A binder for this site on the eukaryotic NHP2-like protein 1 homolog faced a problem of mixed chemistry. Exposed hydrophobic side chains lay among charged residues and open backbone groups, so covering the greasy parts also meant stripping water from polar atoms that would need new partners.

Target sequence: MADSSNNEKAKPLADSKLTLTILDLIQQSNNLGQLKKGANECTKAVSRSTAEFVVLAADAEPLEILLHIPLLCEDKNIPYVFVSSKSELGRACDVSRPVVACAVTVDDKSQLKSQITNVKDSLDRLWIV

Starting nanobody (VHH): DVQLVESGGGLVQPGGSLRLSCAASGRTSSIFAMGWFRQAPGKEREFIGAILWSGGSTYYALSEKGRFTISRDNSKNTLYLQMNSLRPEDTAVYYCAALADGDGGSGGYIVYWGQGTLVTVSS

Structure prediction before any mutation:
Amino acid sequence: MADSSNNEKAKPLADSKLTLTILDLIQQSNNLGQLKKGANECTKAVSRSTAEFVVLAADAEPLEILLHIPLLCEDKNIPYVFVSSKSELGRACDVSRPVVACAVTVDDKSQLKSQITNVKDSLDRLWIV
Amino acid sequence: DVQLVESGGGLVQPGGSLRLSCAASGRTSSIFAMGWFRQAPGKEREFIGAILWSGGSTYYALSEKGRFTISRDNSKNTLYLQMNSLRPEDTAVYYCAALADGDGGSGGYIVYWGQGTLVTVSS
């Protein structure tokens, strides 16, 4: 069942180009051990301020059961973004089931530091418009 | 698998109160959050509120604040919905839902739904 109300609750939503960039970075982050997968582990990472940014799936059903994560991110000043598909997010996380939330984690020695910074800058720009 | 069974529904008069229960059984260690939804005839399913399984934090839909309270009993793996000051527009089937991480925190996403319990608010 399509839930048309998700558009109002799932903000900010990445466009298709930014989504591809984010999903690729998630896959690379997973390969380097810089990814926490799933709503529970994502929540812990945000609470501990070990997350660089958080990605959520806008088509989660029920979406409302996840909305504490955006609130916590706002409290901790951690950027977050929705992508449209939990199935695609699951594939990027290398998980056989859909994934509705994940967090790219802090690592000062990461090969991905410039890519993570670029995504965080892009997320900041979503809020300017 | 996780099984969810709601109970406590019934007929109440306007202004009355009712407490719904949702008992979880099976592989309950994978549950991350549980929540209540309702669906009136001909309407879309509506979120009421949810509770994080760890820590017990609650959050509610804005329209339901003040009349409904969500709580849980960890020792019984049971979620509750206390409904006060009931009105005819609260008539609906009330559903319990659980959001679980896949096997052992693999990061996957599974939703379990109960069968629902009917609440009718009428004179």

All structures and binding effects described here came from computation rather than experiment. Residues are numbered sequentially along each chain, not by an antibody scheme.

The first step put tyrosine in place of Phe32 in CDR1 and leucine in place of Ala97 in CDR3, and the modelled interface improved. Tyr32 kept the ring's contacts with target Ala39 and Asn40, adding packing and hydrogen bonds to Thr43 and His68. Leu97 rested against target Pro62 and Ile65, where alanine had only grazed Ile65. Binder Tyr59 also gained a hydrogen bond to target His68. Either substitution could have been responsible, and both entered the working design.

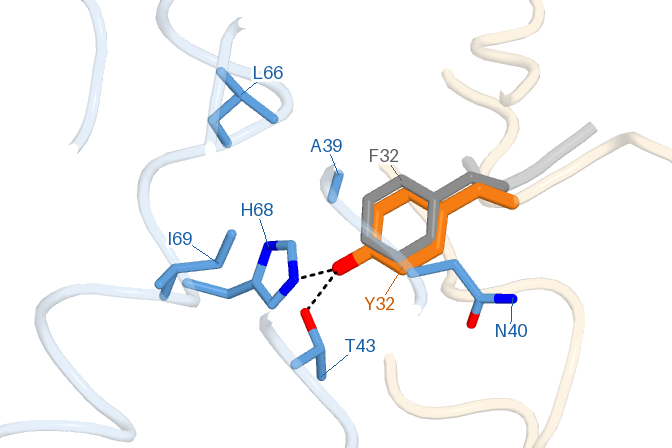
Tyrosine in place of Phe32 near target Ala39, Asn40, Thr43 and His68, with the old side chain gray, the new one orange and target residues blue. Dashes in these pictures mark polar contacts in a single prediction; the discussion ignores those that don't recur across predictions.

Next came asparagine in place of Ser30 in CDR1, which was predicted to improve binding. Neither residue touched the target consistently, but binder Asp101 gained packing against target Gly38 and a hydrogen bond to the Ala39 backbone. The benefit may therefore have been indirect, through the arrangement of the loops. Asn30 was kept.

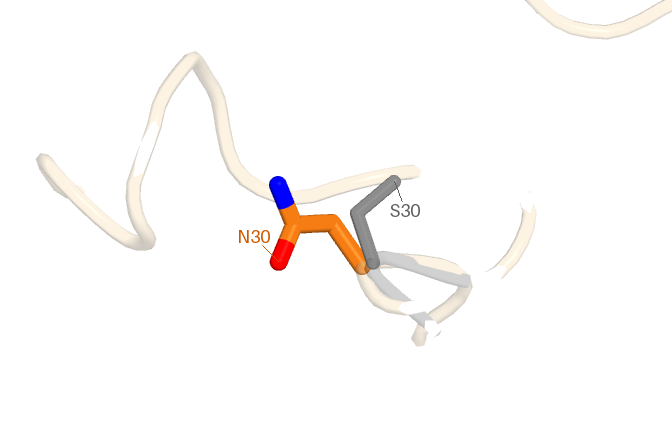
Asparagine in place of Ser30, with no target residue near enough to draw.

Methionine in place of Leu97, together with phenylalanine in place of Tyr109 in CDR3, was predicted to diminish binding sharply. The variant could not be placed reliably on the target and was dropped. Tyr109 had touched target Lys86 and Val100 and hydrogen-bonded to the backbones of Glu61 and Pro98. Losing its hydroxyl was a plausible cause, though methionine may also have disturbed the packing at position 97.

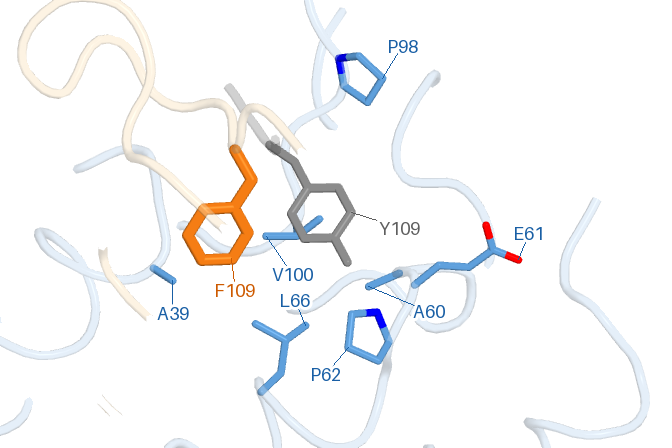
Phenylalanine in place of Tyr109, near target Glu61, Pro62, Pro98 and Val100.

With valine in place of Tyr109 as the only substitution, the modelled interface deteriorated badly. Valine preserved the main-chain hydrogen bond with target Pro98 and the contact with Val100, but reached neither Glu61 nor Lys86. Binder Tyr32 also lost its packing against target Thr43. This suggested that backbone pairing was not enough without a long side chain ending in a hydrogen-bond donor, and Tyr109 stayed.

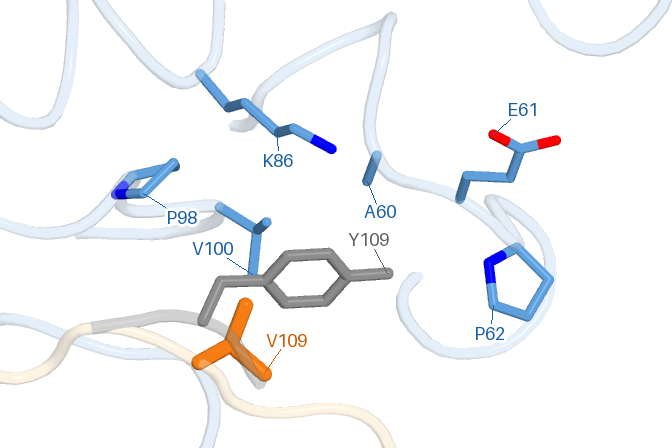
Valine in place of Tyr109, near target Glu61, Lys86, Pro98 and Val100.

The following step put alanine in place of Leu97, glutamate in place of Ile110 and isoleucine in place of Val111, all in CDR3, and was predicted to boost binding. Ile110 had simply leaned on target Arg97, whereas glutamate formed a salt bridge with it. Ile111 met target Pro62 as valine had, and Ala97 gave up leucine's packing. Binder Tyr109 also settled against target Pro98. The charge pair was an appealing explanation, but it was never tested alone. All three substitutions were carried forward.

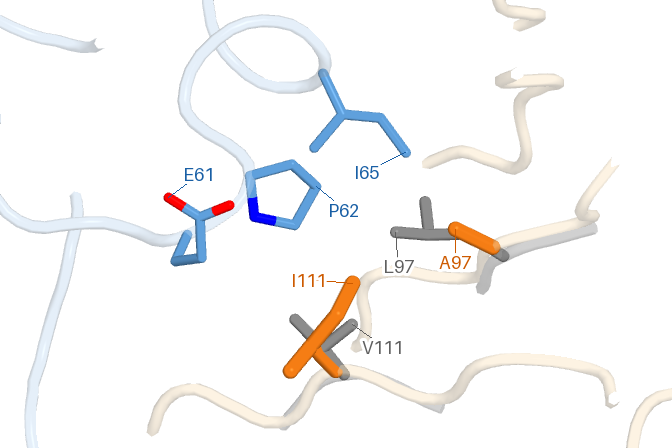
Isoleucine in place of Val111 and alanine in place of Leu97, beside target Glu61, Pro62 and Ile65.

Putting phenylalanine back in place of Tyr32 was predicted to impair binding severely. The ring still lay against target Ala39, Asn40 and Thr43, but it lost the Thr43 hydrogen bond and touched His68 instead of Ile69. Nearby, binder Asn30 lost its bond to target Asn40, and binder Asp101 its hold on target Gly38 and Ala39. Since only a hydroxyl had been removed, that group appeared to steady the surrounding polar network. The working design retained tyrosine.

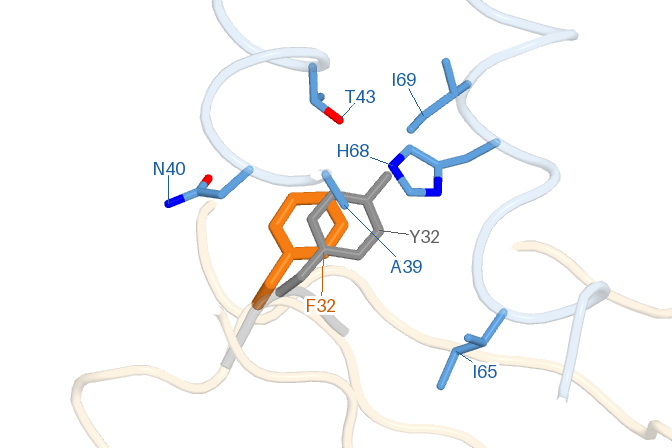
Phenylalanine in place of Tyr32, near target Ala39, Asn40, Thr43, His68 and Ile69.

Serine in place of Asn30, phenylalanine in place of Tyr32 and histidine in place of Tyr109 together made the modelled interface deteriorate greatly. No dependable bound arrangement emerged, and the set was discarded. Histidine may have been too short to reach the target Glu61 backbone, but the substitution at position 32 had already been costly alone.

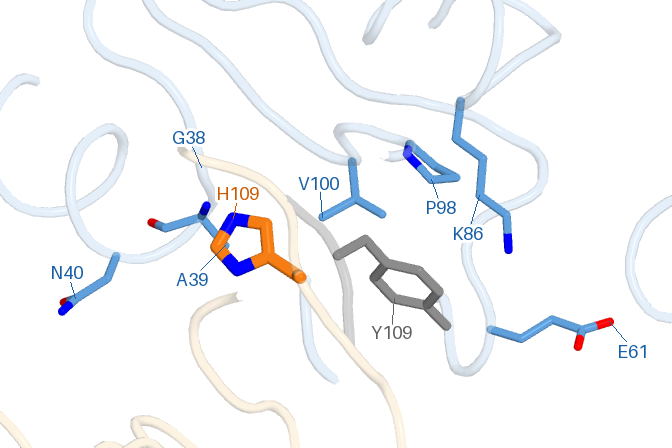
Histidine in place of Tyr109, near target Glu61, Lys86, Pro98 and Val100.

Another step combined tyrosine in place of Ile31 in CDR1, serine in place of Tyr59 in CDR2 and alanine in place of Gly107 in CDR3, and it was predicted to impair binding. The Tyr31 backbone bonded to target Asn40, and Ala107 touched target Lys37. Ser59 engaged target His68 but lacked tyrosine's packing and hydrogen bond with Ile65. Binder Phe37 gained contact with target Ile65 as binder Ala33 lost it, and Tyr109 stopped packing against target Pro98. Poorer coverage of Ile65 may have outweighed the gains, though the effects could not be separated. None was kept.

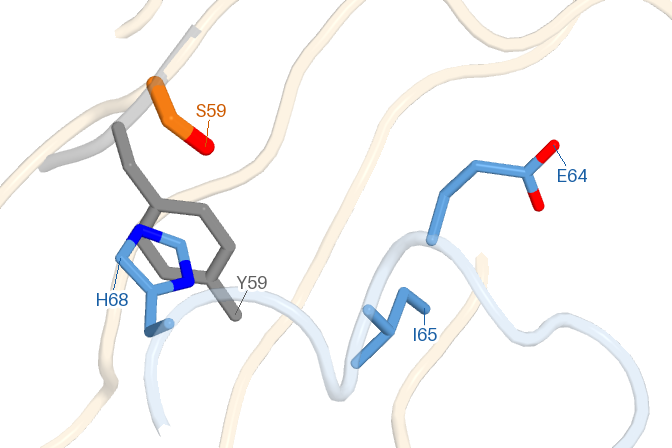
Serine in place of Tyr59, beside target Glu64, Ile65 and His68.

Serine in place of Asn30, paired with alanine in place of Asp101 in CDR3, was predicted to diminish binding greatly, and the pair was rejected. The complex was too uncertain to show new contacts. Asp101 had nestled against target Gly38 and Asn40, hydrogen-bonding to Asn40 and to the backbone there and at Ala39. A carboxylate suits the free amide groups at the start of a helix, which alanine cannot satisfy, although losing Asn30 probably contributed too.

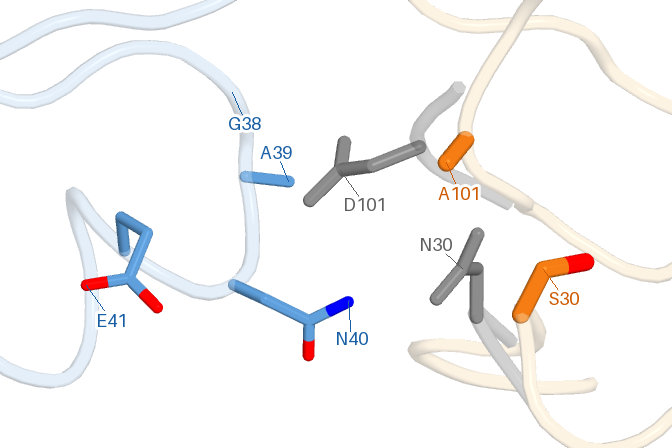
Alanine in place of Asp101 and serine in place of Asn30, overlaid on the earlier pose near target Gly38, Ala39, Asn40 and Glu41.

With phenylalanine in place of Tyr32 and arginine in place of Asp101, the modelled interface deteriorated steeply. No trustworthy pose was found, and neither was adopted. Arginine would have brought a bulky donor where an acceptor had fitted, but its cost was confounded with that of the missing Tyr32 hydroxyl.

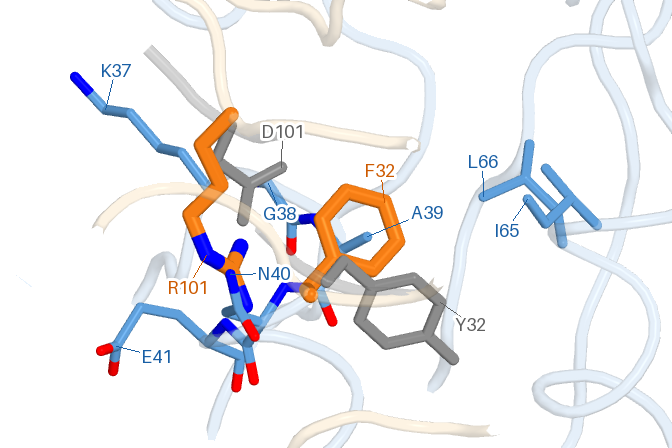
Phenylalanine in place of Tyr32 and arginine in place of Asp101, overlaid on the earlier pose near target Gly38, Ala39, Asn40 and Ile65.

Glutamate in place of Ile31 was predicted to impair binding heavily. Isoleucine had only brushed target Asn40, while Glu31 bonded to it through the main chain, and binder Tyr109 lost its packing against target Pro98. These small shifts did not explain so large an effect. Ile31 remained.

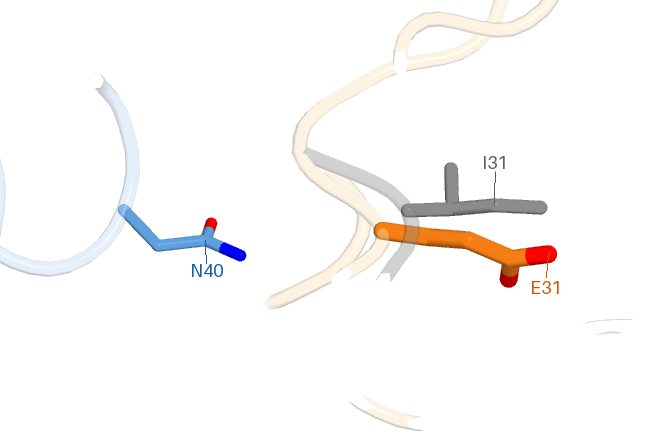
Glutamate in place of Ile31, beside target Asn40.

Then came serine in place of Tyr32, lysine in place of Asp101 and aspartate in place of Gly102, a combination predicted to diminish binding drastically. It yielded no credible complex and was set aside. Gly102 in CDR3 had made no lasting target contact, and an acid there evidently could not make up for removing the ring at 32 and reversing the charge at 101.

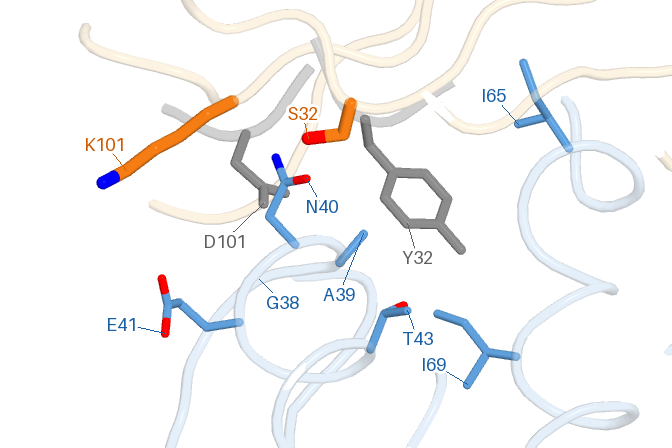
Serine in place of Tyr32 and lysine in place of Asp101, overlaid on the earlier pose near target Gly38, Ala39, Asn40 and Thr43.

When tryptophan went in place of Ala50 in CDR2, the modelled interface deteriorated severely. Alanine had sat just within reach of target Ile65, and the variant had no well-defined position on the target. There was probably too little room for an indole, and the working design kept alanine.

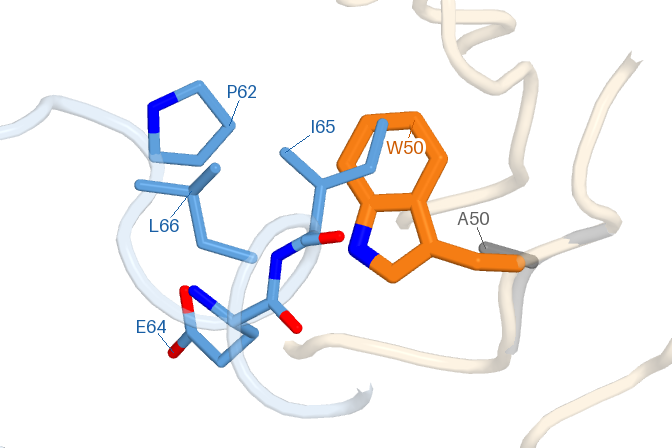
Tryptophan in place of Ala50, overlaid on the earlier pose near target Pro62, Glu64, Ile65 and Leu66.

Phenylalanine in place of Ile111 was predicted to impair binding greatly. The nanobody shifted, with residue 111 leaving target Pro62 for Pro70, Leu71 and Glu74, and binder Ala33 losing target Ile65. Valine and isoleucine had both fitted beside Pro62, so the ring was likely too bulky there. Ile111 was retained.

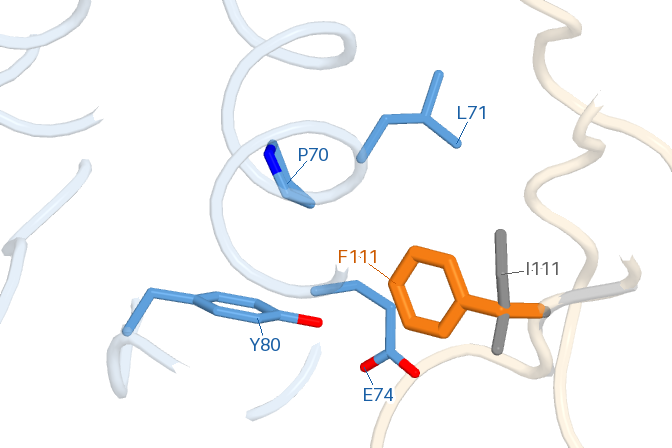
Phenylalanine in place of Ile111, with the old binder overlaid on the new pose near target Pro70, Leu71, Glu74 and Tyr80.

Leucine in place of Gly108 in CDR3 made the modelled interface deteriorate sharply. Glycine had skimmed target Val95, Arg97, Pro98 and Val99. Leucine pressed against Arg97, but binder Asn30 lost its bond to target Asn40, and binder Tyr32 its packing with target Thr43 and Ile69. The added bulk may have levered CDR1 out of position, and glycine stayed.

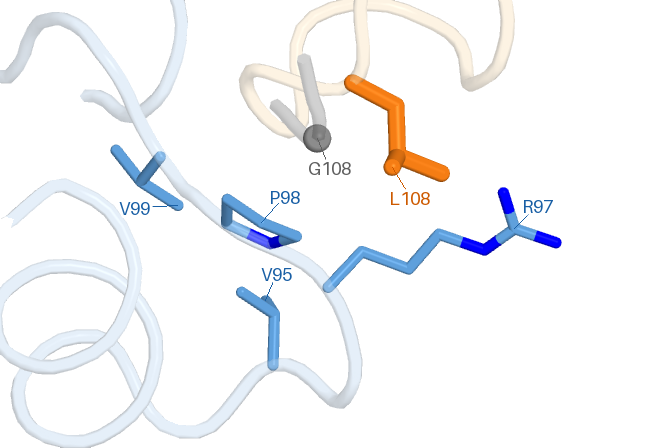
Leucine in place of Gly108, beside target Val95, Arg97, Pro98 and Val99.

Aspartate in place of Gly35 in CDR1, with tryptophan in place of Ser106 and isoleucine in place of Tyr109 in CDR3, was predicted to diminish binding. The nanobody sat differently, and Ile109 met target Ala39 and Ile65 instead of tyrosine's partners. Trp106 lay against target Val95, which serine had only grazed, while position 35 traded a faint contact with target Ile65 for faint ones with Glu64 and His68. Losing the Tyr109 anchor could have caused the move, but no substitution was isolated and none was kept.

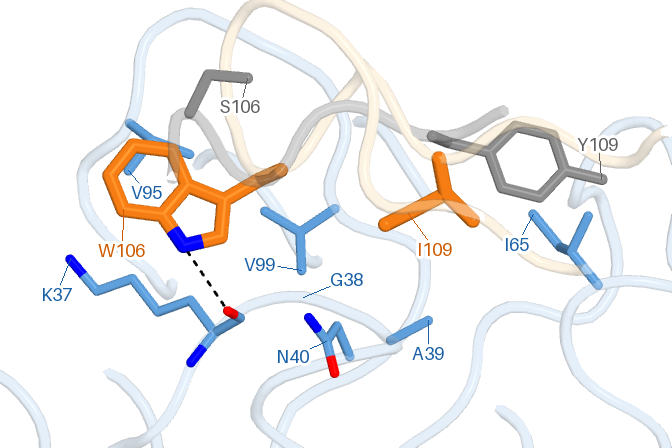
Isoleucine in place of Tyr109 and tryptophan in place of Ser106, with the old binder overlaid on the new pose near target Ala39, Ile65 and Val95.

The best design was therefore the one from the fifth step, differing from the start by Asn30, Tyr32, Glu110 and Ile111. Its interface was modelled with confidence, and together these substitutions were predicted to improve binding greatly.

Final sequence: DVQLVESGGGLVQPGGSLRLSCAASGRTSNIYAMGWFRQAPGKEREFIGAILWSGGSTYYALSEKGRFTISRDNSKNTLYLQMNSLRPEDTAVYYCAALADGDGGSGGYEIYWGQGTLVTVSS

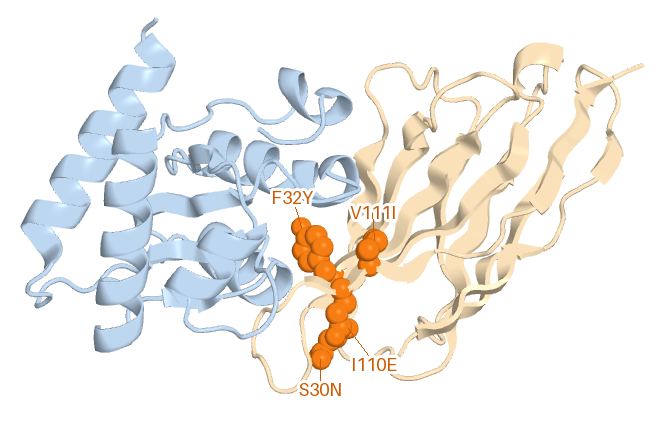
The whole final complex, with the target pale blue, the binder pale orange and side chains that differ from the start as orange spheres.

Overall, the predictions favored polar anchors around a hydrophobic centre. The clearest preferences were for binder Tyr32, hydrogen-bonded to target Thr43, and binder Tyr109, spanning target Glu61 and Pro98. Asparagine was also preferred to serine at 30. Acidic residues were favored at 101, facing target Ala39 and Asn40, and at 110, facing target Arg97, although that evidence came from combined substitutions.

In the centre, target Pro62, Ile65 and Leu66 were covered by binder Ala33, Phe37, Tyr59, Leu99, Ile111 and Trp113, with a branched aliphatic side chain suiting position 111. The predictions argued against replacing either anchoring tyrosine, removing the acid at 101, placing glutamate at 31, or adding bulk at 50, 108 or 111.